Student: What is the target, and how does the starting design sit on it? Here are the sequences.

Target: MSPGPEQPDPVPERVRSVAHTMLSSTHGRWSLARNRPALRRDLPPSEPALWMTLDLYRLHPEEAALDTPVFTRAATAVTAAAQLWARAGITHRATSPDHDTTLGAALARASRTSPSIQERFTRLLQSSTLDEIRTVLRPLLHQLPAGSRLDVSALAADFYTLQSPAGSRTVRQDWARAYTGTKARSRRTPTSESAHGKADPA

Starting design: SDLEPLDEEEFEEAQDAIEATYDRKAREIEADHRRELAEAGGEESRGEVYRRFERRADVAIDKYDRDVERARERHEIYLRQ

Structure prediction before any mutation:
Amino acid sequence: MSPGPEQPDPVPERVRSVAHTMLSSTHGRWSLARNRPALRRDLPPSEPALWMTLDLYRLHPEEAALDTPVFTRAATAVTAAAQLWARAGITHRATSPDHDTTLGAALARASRTSPSIQERFTRLLQSSTLDEIRTVLRPLLHQLPAGSRLDVSALAADFYTLQSPAGSRTVRQDWARAYTGTKARSRRTPTSESAHGKADPA
Amino acid sequence: SDLEPLDEEEFEEAQDAIEATYDRKAREIEADHRRELAEAGGEESRGEVYRRFERRADVAIDKYDRDVERARERHEIYLRQ
Repeated sequence: MSPGPEQPDPVPERVRSVAHTMLSSTHGRWSLARNRPALRRDLPPSEPALWMTLDLYRLHPEEAALDTPVFTRAATAVTAAAQLWARAGITHRATSPDHDTTLGAALARASRTSPSIQERFTRLLQSSTLDEIRTVLRPLLHQLPAGSRLDVSALAADFYTLQSPAGSRTVRQDWARAYTGTKARSRRTPTSESAHGKADPA
Repeated sequence: SDLEPLDEEEFEEAQDAIEATYDRKAREIEADHRRELAEAGGEESRGEVYRRFERRADVAIDKYDRDVERARERHEIYLRQ
């Protein structure tokens, strides 16, 4: 009947990998911390000077040499995420099965102490372009509590994906699911009897 | 001790100061590394110079991250008012 689904686009995973290496390896962390002042400037993420500063041309030389729309979209995505990381001063932590550090989850946890987050998150979900989303995200990320972790590499991959209308809907749906699921768990604190504890000692 | 709040302008200024301090430290570490590499004799000595650089870099990055996090905490206090 219908052909099977198209294979997943591998570029978001490469964007995620590049961003994670920049944010986690010793060399990446050293370079990125030195570049934070440039990233905090109010320049568009499409600025080639920022791509040079982040050494993005060197990391993907064939794509950069062709100056393809794919490279432009990927470089813009990495840069946009790095700019938000730099301005918010947030710690990067890749999401794991034990700790969901994706944007929706992080914002849901923060909403427990910052009620205005829900209204701003709703506005974020109504935004569709990268520029609109970044404008709403900037103040939201400042509301994350000190010590909060965010998967900035996943955010970079999301920024790549949301640069198309269909991708934007998918990313925003994923953020909403993570937010609502995490918020529901946070409102219901499990009863804290030691479920794994032994009987009282004699 | 209680942390004083930082408004938006003060938060930007605190980040500028933290970044300037880090930049000075990074330049010092890089200059020391270049000098130590130039003075290194033999393979094991060069290897030790590189490992020392990495340890110093990690310490400087960790301090920078802690300073930024503290500035965020002060800004968070302001935002909760």

Tutor: The target is Cse2/CasB, a type I-E CRISPR-associated protein from Streptomyces. All structures and effects on binding here are computed from a model's assessment of the interface, not measured.

The binder has 81 residues, and its two helices meet around the target's Trp30, surrounding it with Tyr22, Ala26, Ile29, Glu30, Phe53, Ala57 and Ile61. Acidic binder residues pair with the target's Arg29, Arg34 and Arg40, while the end of the second helix reaches target loops around Gly89 and Pro145.

Student: With that as the working design, what happens if binder phenylalanine 11 goes to glutamine and alanine 26 to isoleucine?

Tutor: The pair is predicted to diminish binding and is dropped. In the first helix, Phe11 rests against target His142, and Ala26 against target Trp30 and Arg34. The variant cannot be placed reliably, so crowding at 26 or a lost aromatic contact at 11 are only possibilities.

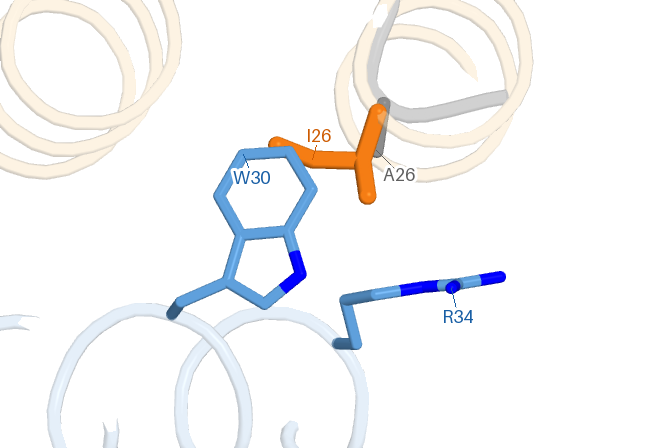
Alanine 26 to isoleucine is overlaid on the earlier pose, with the old side chain gray, the new one orange, and target Trp30 and Arg34 blue. Only one of the repeated predictions is pictured each time, with dashes for its possible hydrogen bonds; some don't hold up in repeat predictions, and the text doesn't count them.

Student: What about isoleucine 61 to leucine with aspartate 65 to tyrosine?

Tutor: That is a predicted gain, and both enter the working design. In the second helix, Leu61 keeps the contacts with target Arg29 and Trp30. Position 65 trades its salt bridge to Arg29 for contact with target Trp85, while binder Asp58 picks up that arginine. A better hydrophobic fit is plausible, but neither mutation can be credited alone.

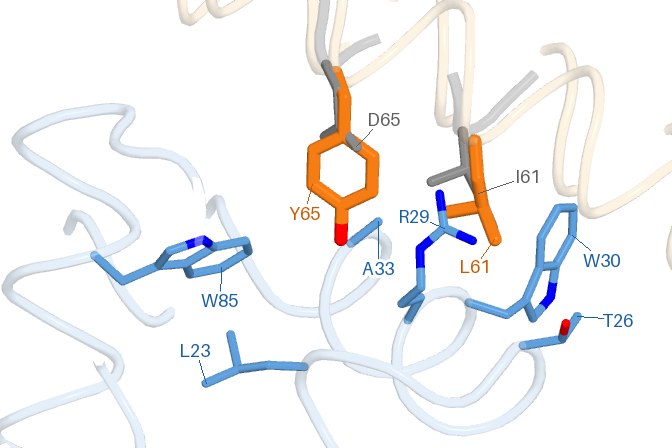
Isoleucine 61 to leucine and aspartate 65 to tyrosine appear with target Arg29, Trp30 and Trp85.

Student: And glutamate 19 to aspartate?

Tutor: Predicted binding is about the same, so Glu19 stays. The shorter acid stops lying against target Arg40, but keeps the salt bridges to Arg36 and Arg40 and the contact with Pro37, which may be enough.

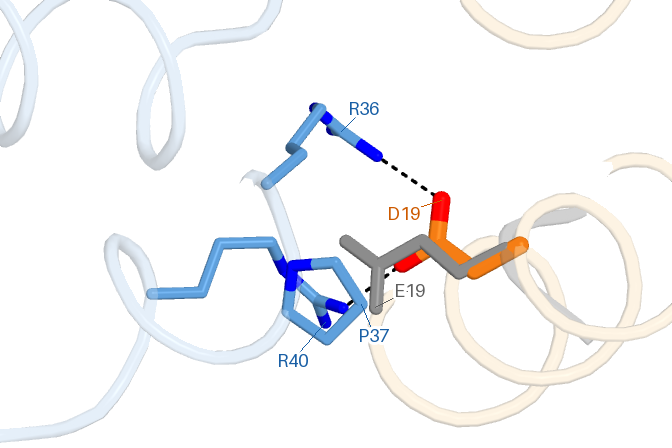
Glutamate 19 to aspartate is shown beside target Arg36, Pro37 and Arg40.

Student: How does phenylalanine 11 to threonine fare?

Tutor: It is expected to hurt, and Phe11 remains. Threonine loses the ring's contact with target His142, and binder Gln15 and Glu19 lose their hold on target Arg40. The large ring may steady this stretch of the first helix.

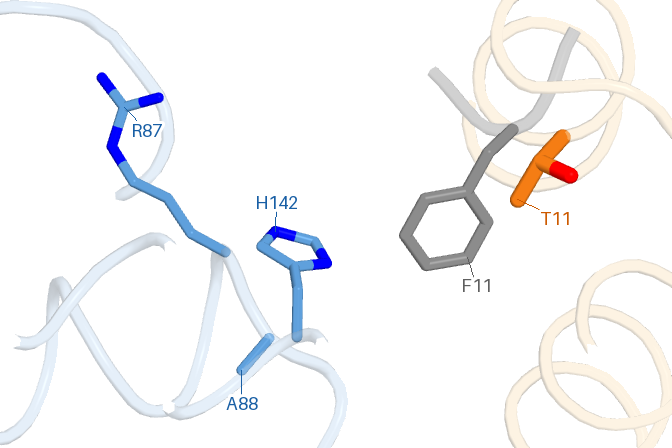
Phenylalanine 11 to threonine is drawn with target Arg87, Ala88 and His142.

Student: What does glutamate 19 to leucine do?

Tutor: It brings a large predicted loss and is set aside. Leucine cannot replace the salt bridges to target Arg36 and Arg40, and no dependable binding arrangement emerges. A greasy side chain probably suits these polar surroundings poorly.

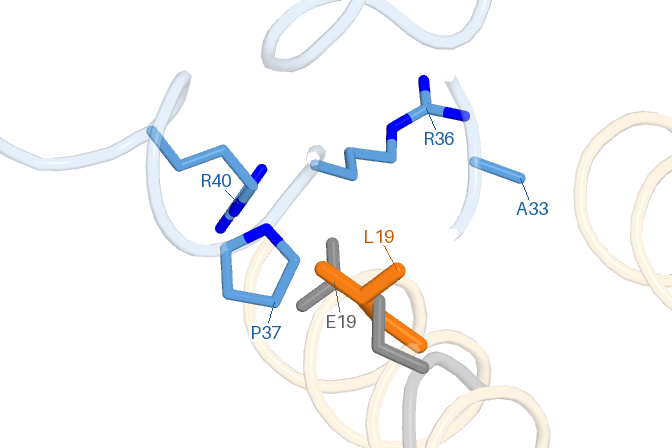
Glutamate 19 to leucine appears with target Ala33, Arg36, Pro37 and Arg40.

Student: And tyrosine 50 to glutamate?

Tutor: This is predicted to boost binding and is carried forward. Tyr50, in the second helix, has no lasting contact with the target, whereas glutamate hydrogen-bonds to its His27. That seems to put an idle position to use.

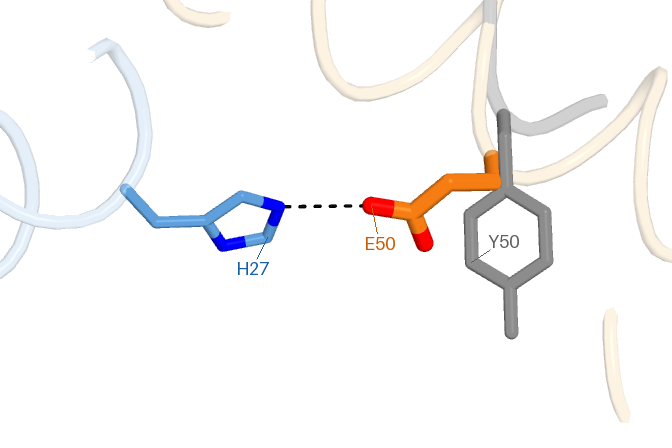
Tyrosine 50 to glutamate is shown with target His27.

Student: Suppose a step takes phenylalanine 53 to methionine and alanine 57 to isoleucine?

Tutor: That variant is predicted to bind far worse, so neither is kept. Phe53 lies against target His27 and Trp30, but methionine holds neither. Ile57 still meets Trp30, yet binder Glu30 loses its hydrogen bond to that ring. Together they appear to disturb the tryptophan's pocket.

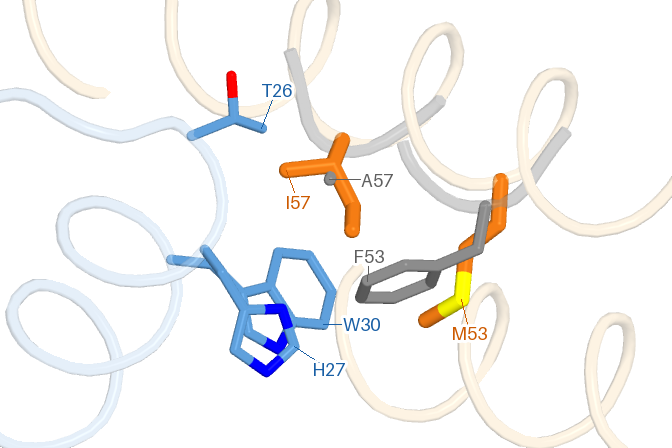
Phenylalanine 53 to methionine and alanine 57 to isoleucine are drawn with target Thr26, His27 and Trp30.

Student: What about leucine 61 to tryptophan?

Tutor: It is expected to hurt greatly, and Leu61 stays. Leucine fits against target Arg29 and Trp30, while the variant has no trustworthy placement. Since isoleucine also fits here, the likely problem is bulk.

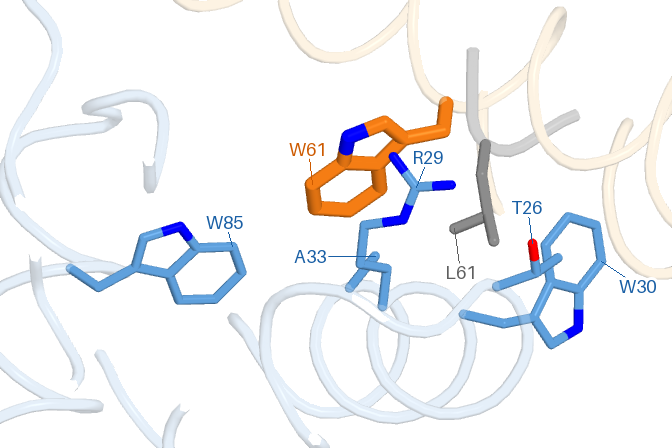
Leucine 61 to tryptophan appears with target Arg29, Trp30 and Trp85.

Student: And valine 68 to isoleucine?

Tutor: It is expected to help and joins the working design. Valine touches target Arg36 and Gly89, isoleucine only Arg36. Nearby, binder Arg72 gains a hydrogen bond to the backbone of target Pro145, while binder Tyr64 loses its bond to Arg36. These trades do not clearly explain the gain.

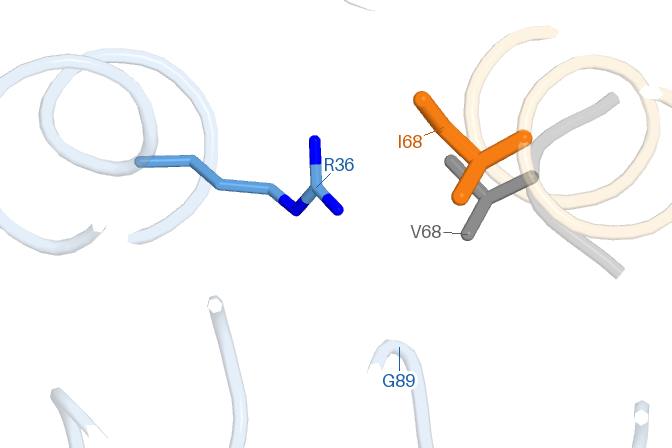
Valine 68 to isoleucine is shown with target Arg36 and Gly89.

Student: What if glutamate 19 goes to glutamine, tyrosine 65 to aspartate and glutamate 76 to glutamine?

Tutor: The combination is predicted to bind better, and all three are kept. Gln19 gives up the salt bridges but hydrogen-bonds to the backbone of target Ala33. Asp65 leaves target Trp85 and restores the bridge to Arg29. Gln76 shifts its backbone bonding from target Ala146 to His142 and Leu144. Unlike carboxylates, amides can donate hydrogen bonds to backbone carbonyls, which may help, though no mutation's share is isolated.

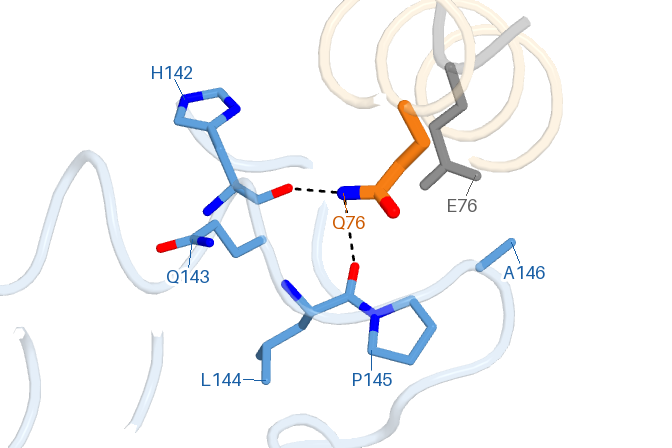
Glutamate 76 to glutamine is drawn with target His142 through Ala146.

Student: How does alanine 57 to isoleucine do on its own?

Tutor: It gives a predicted loss, so Ala57 remains. Isoleucine reaches target Thr26 as well as Trp30, but binder Phe53 comes off Trp30 and Glu50 loses its bond to target His27. The branched side chain seems to displace its neighbors.

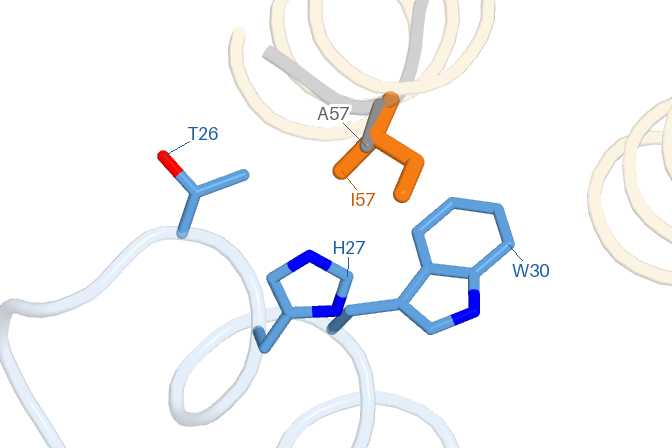
Alanine 57 to isoleucine appears with target Thr26, His27 and Trp30.

Student: And aspartate 23 to glutamate?

Tutor: Little change is predicted, and Asp23 stays. Its salt bridge to target Arg34 gives way to glancing contact with Arg34 and Pro37. Binder Glu30 also pairs with that arginine, perhaps cushioning the change.

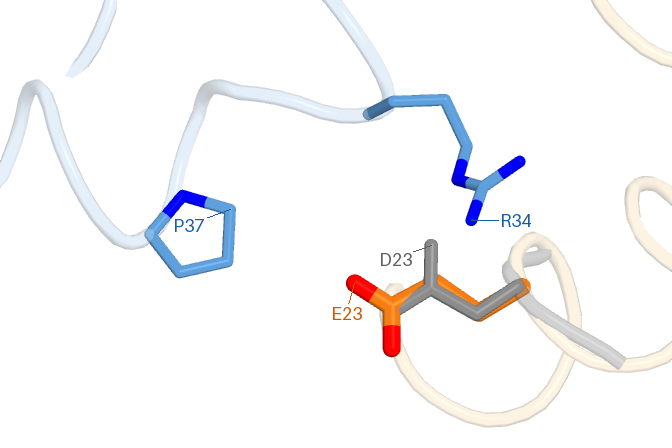
Aspartate 23 to glutamate is shown beside target Arg34 and Pro37.

Student: What does arginine 80 to leucine do?

Tutor: It is predicted to be neutral and is not adopted. Arg80, at the end of the second helix, has no stable target partner, and leucine only grazes target Ser114. The position looks peripheral.

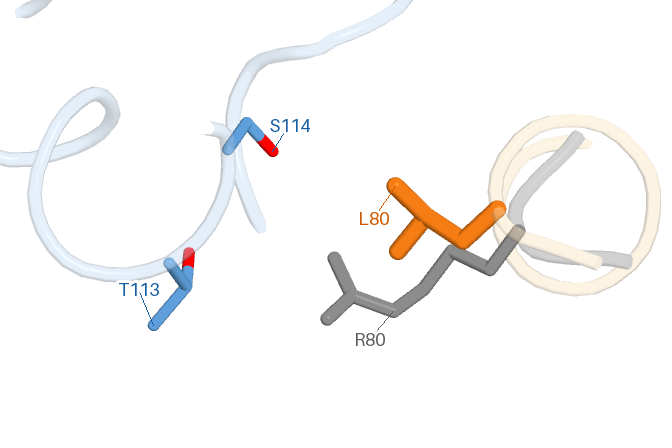
Arginine 80 to leucine is drawn with target Thr113 and Ser114.

Student: And arginine 72 to valine?

Tutor: Predicted binding holds level, so Arg72 remains. Arginine hydrogen-bonds to the target backbone at Ala88, Leu141, Leu144 and Pro145, while valine simply leans on Ala146. Binder Gln15 gains a bond to target Arg40, but the contacts do not readily explain why so much can be given up.

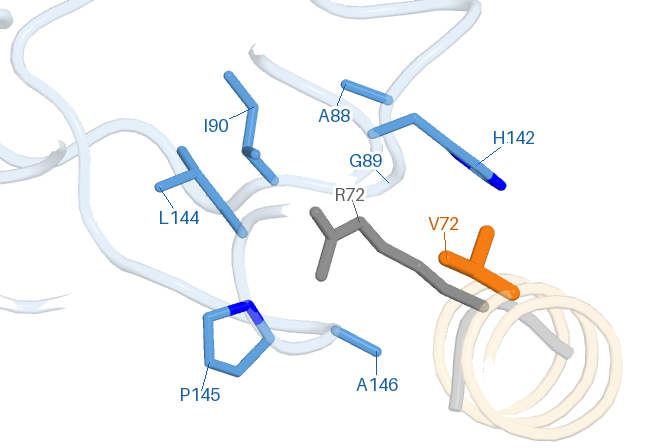
Arginine 72 to valine appears with target Ala88, Gly89, Leu144, Pro145 and Ala146.

Student: What about aspartate 16 to leucine with tyrosine 22 to phenylalanine?

Tutor: This step is predicted to boost binding, and both carry forward. Leu16 loses the salt bridge to target Arg40 and finds no steady replacement. Phe22 keeps the ring against target Trp30, Ala33 and Arg34, without tyrosine's hydrogen bond to the Trp30 backbone. Those losses do not account for a gain. Leucine may favor the helix, or phenylalanine may be easier to bury, but their effects cannot be separated.

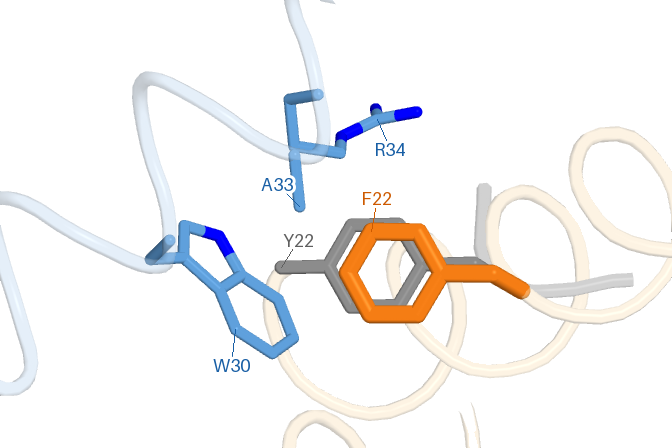
Tyrosine 22 to phenylalanine is shown with target Trp30, Ala33 and Arg34.

Student: Suppose tyrosine 64 goes to methionine, arginine 72 to valine and histidine 75 to tyrosine?

Tutor: No real change is expected, and none is kept. Met64 only brushes target Ala33 and Arg36, where tyrosine sits snugly. Val72 loses the backbone bonds but still meets target Gly89, and Tyr75 makes fuller contact with target His142. Gains and losses may cancel.

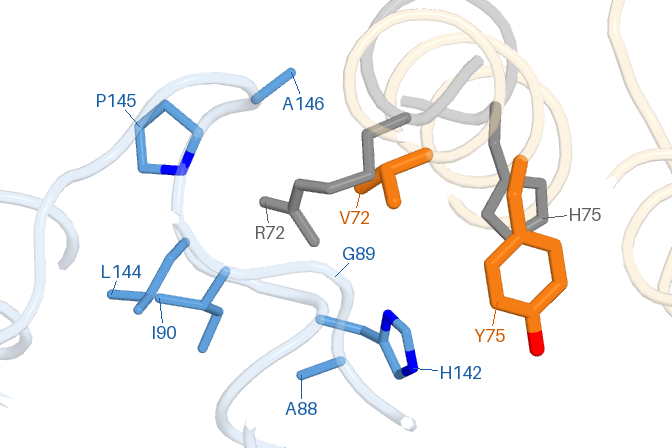
Arginine 72 to valine and histidine 75 to tyrosine are drawn with target Ala88, Gly89, His142 and Pro145.

Student: And glutamate 12 to methionine?

Tutor: The variant is predicted to bind about equally well, so Glu12 stays. Its salt bridge to target Arg40 becomes a faint touch, suggesting that this charge pair contributes little.

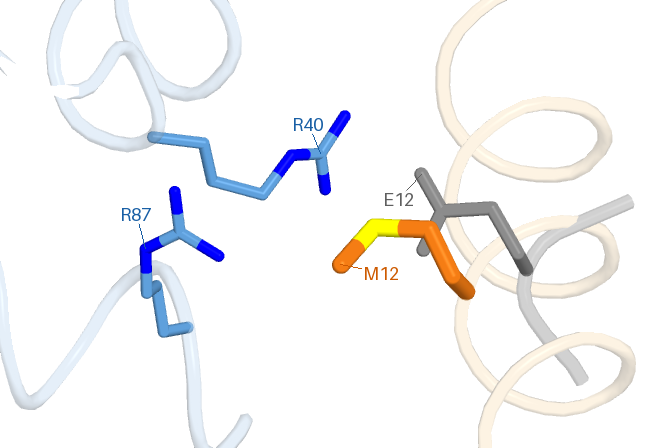
Glutamate 12 to methionine appears with target Arg40 and Arg87.

Student: How does tyrosine 64 to leucine fare?

Tutor: Predicted binding is essentially unchanged, and Tyr64 remains. Leucine loses target Arg36 and only skims Ala33, while binder Gln19 picks up contact with Arg36, possibly compensating.

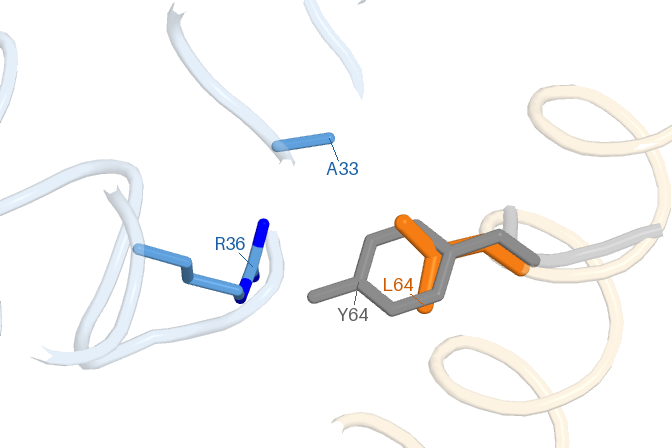
Tyrosine 64 to leucine is shown beside target Ala33 and Arg36.

Student: Which design comes out best overall?

Tutor: The current working design, which is predicted to bind far better than the start, with a confidently modelled interface. It differs by Leu16, Gln19, Phe22, Glu50, Leu61, Ile68 and Gln76, with position 65 back at aspartate.

Final design: SDLEPLDEEEFEEAQLAIQATFDRKAREIEADHRRELAEAGGEESRGEVERRFERRADVALDKYDRDIERARERHQIYLRQ

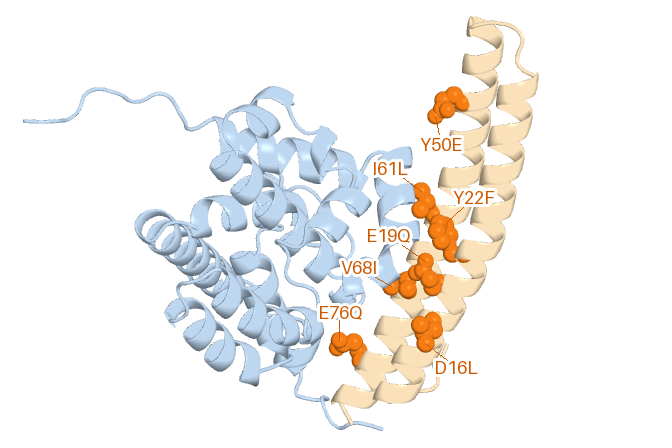
The final complex shows the target in pale blue and the binder in pale orange, with side chains that differ from the start as orange spheres.

Student: So what does this target want from a binder?

Tutor: The predictions favor a close-fitting pocket for its Trp30, with aromatic rings at binder positions 22 and 53, leucine at 61, and alanine at 57 and possibly 26. Around that pocket, the favored design places acids: Glu50 for target His27, Asp23 and Glu30 for target Arg34, and Asp62 and Asp65 for target Arg29. Farther along, the predictions prefer phenylalanine at 11, a polar residue at 19 that need not be charged, and isoleucine at 68. Backbone-bonding glutamines at 19 and 76 are supported as part of a combination.

Binder positions 12, 23, 64, 72 and 80 tolerate the substitutions tried, so even a well-connected residue can be replaceable. The predictions argue against extra bulk at 57 or 61, leucine at 19, and a small polar side chain at 11.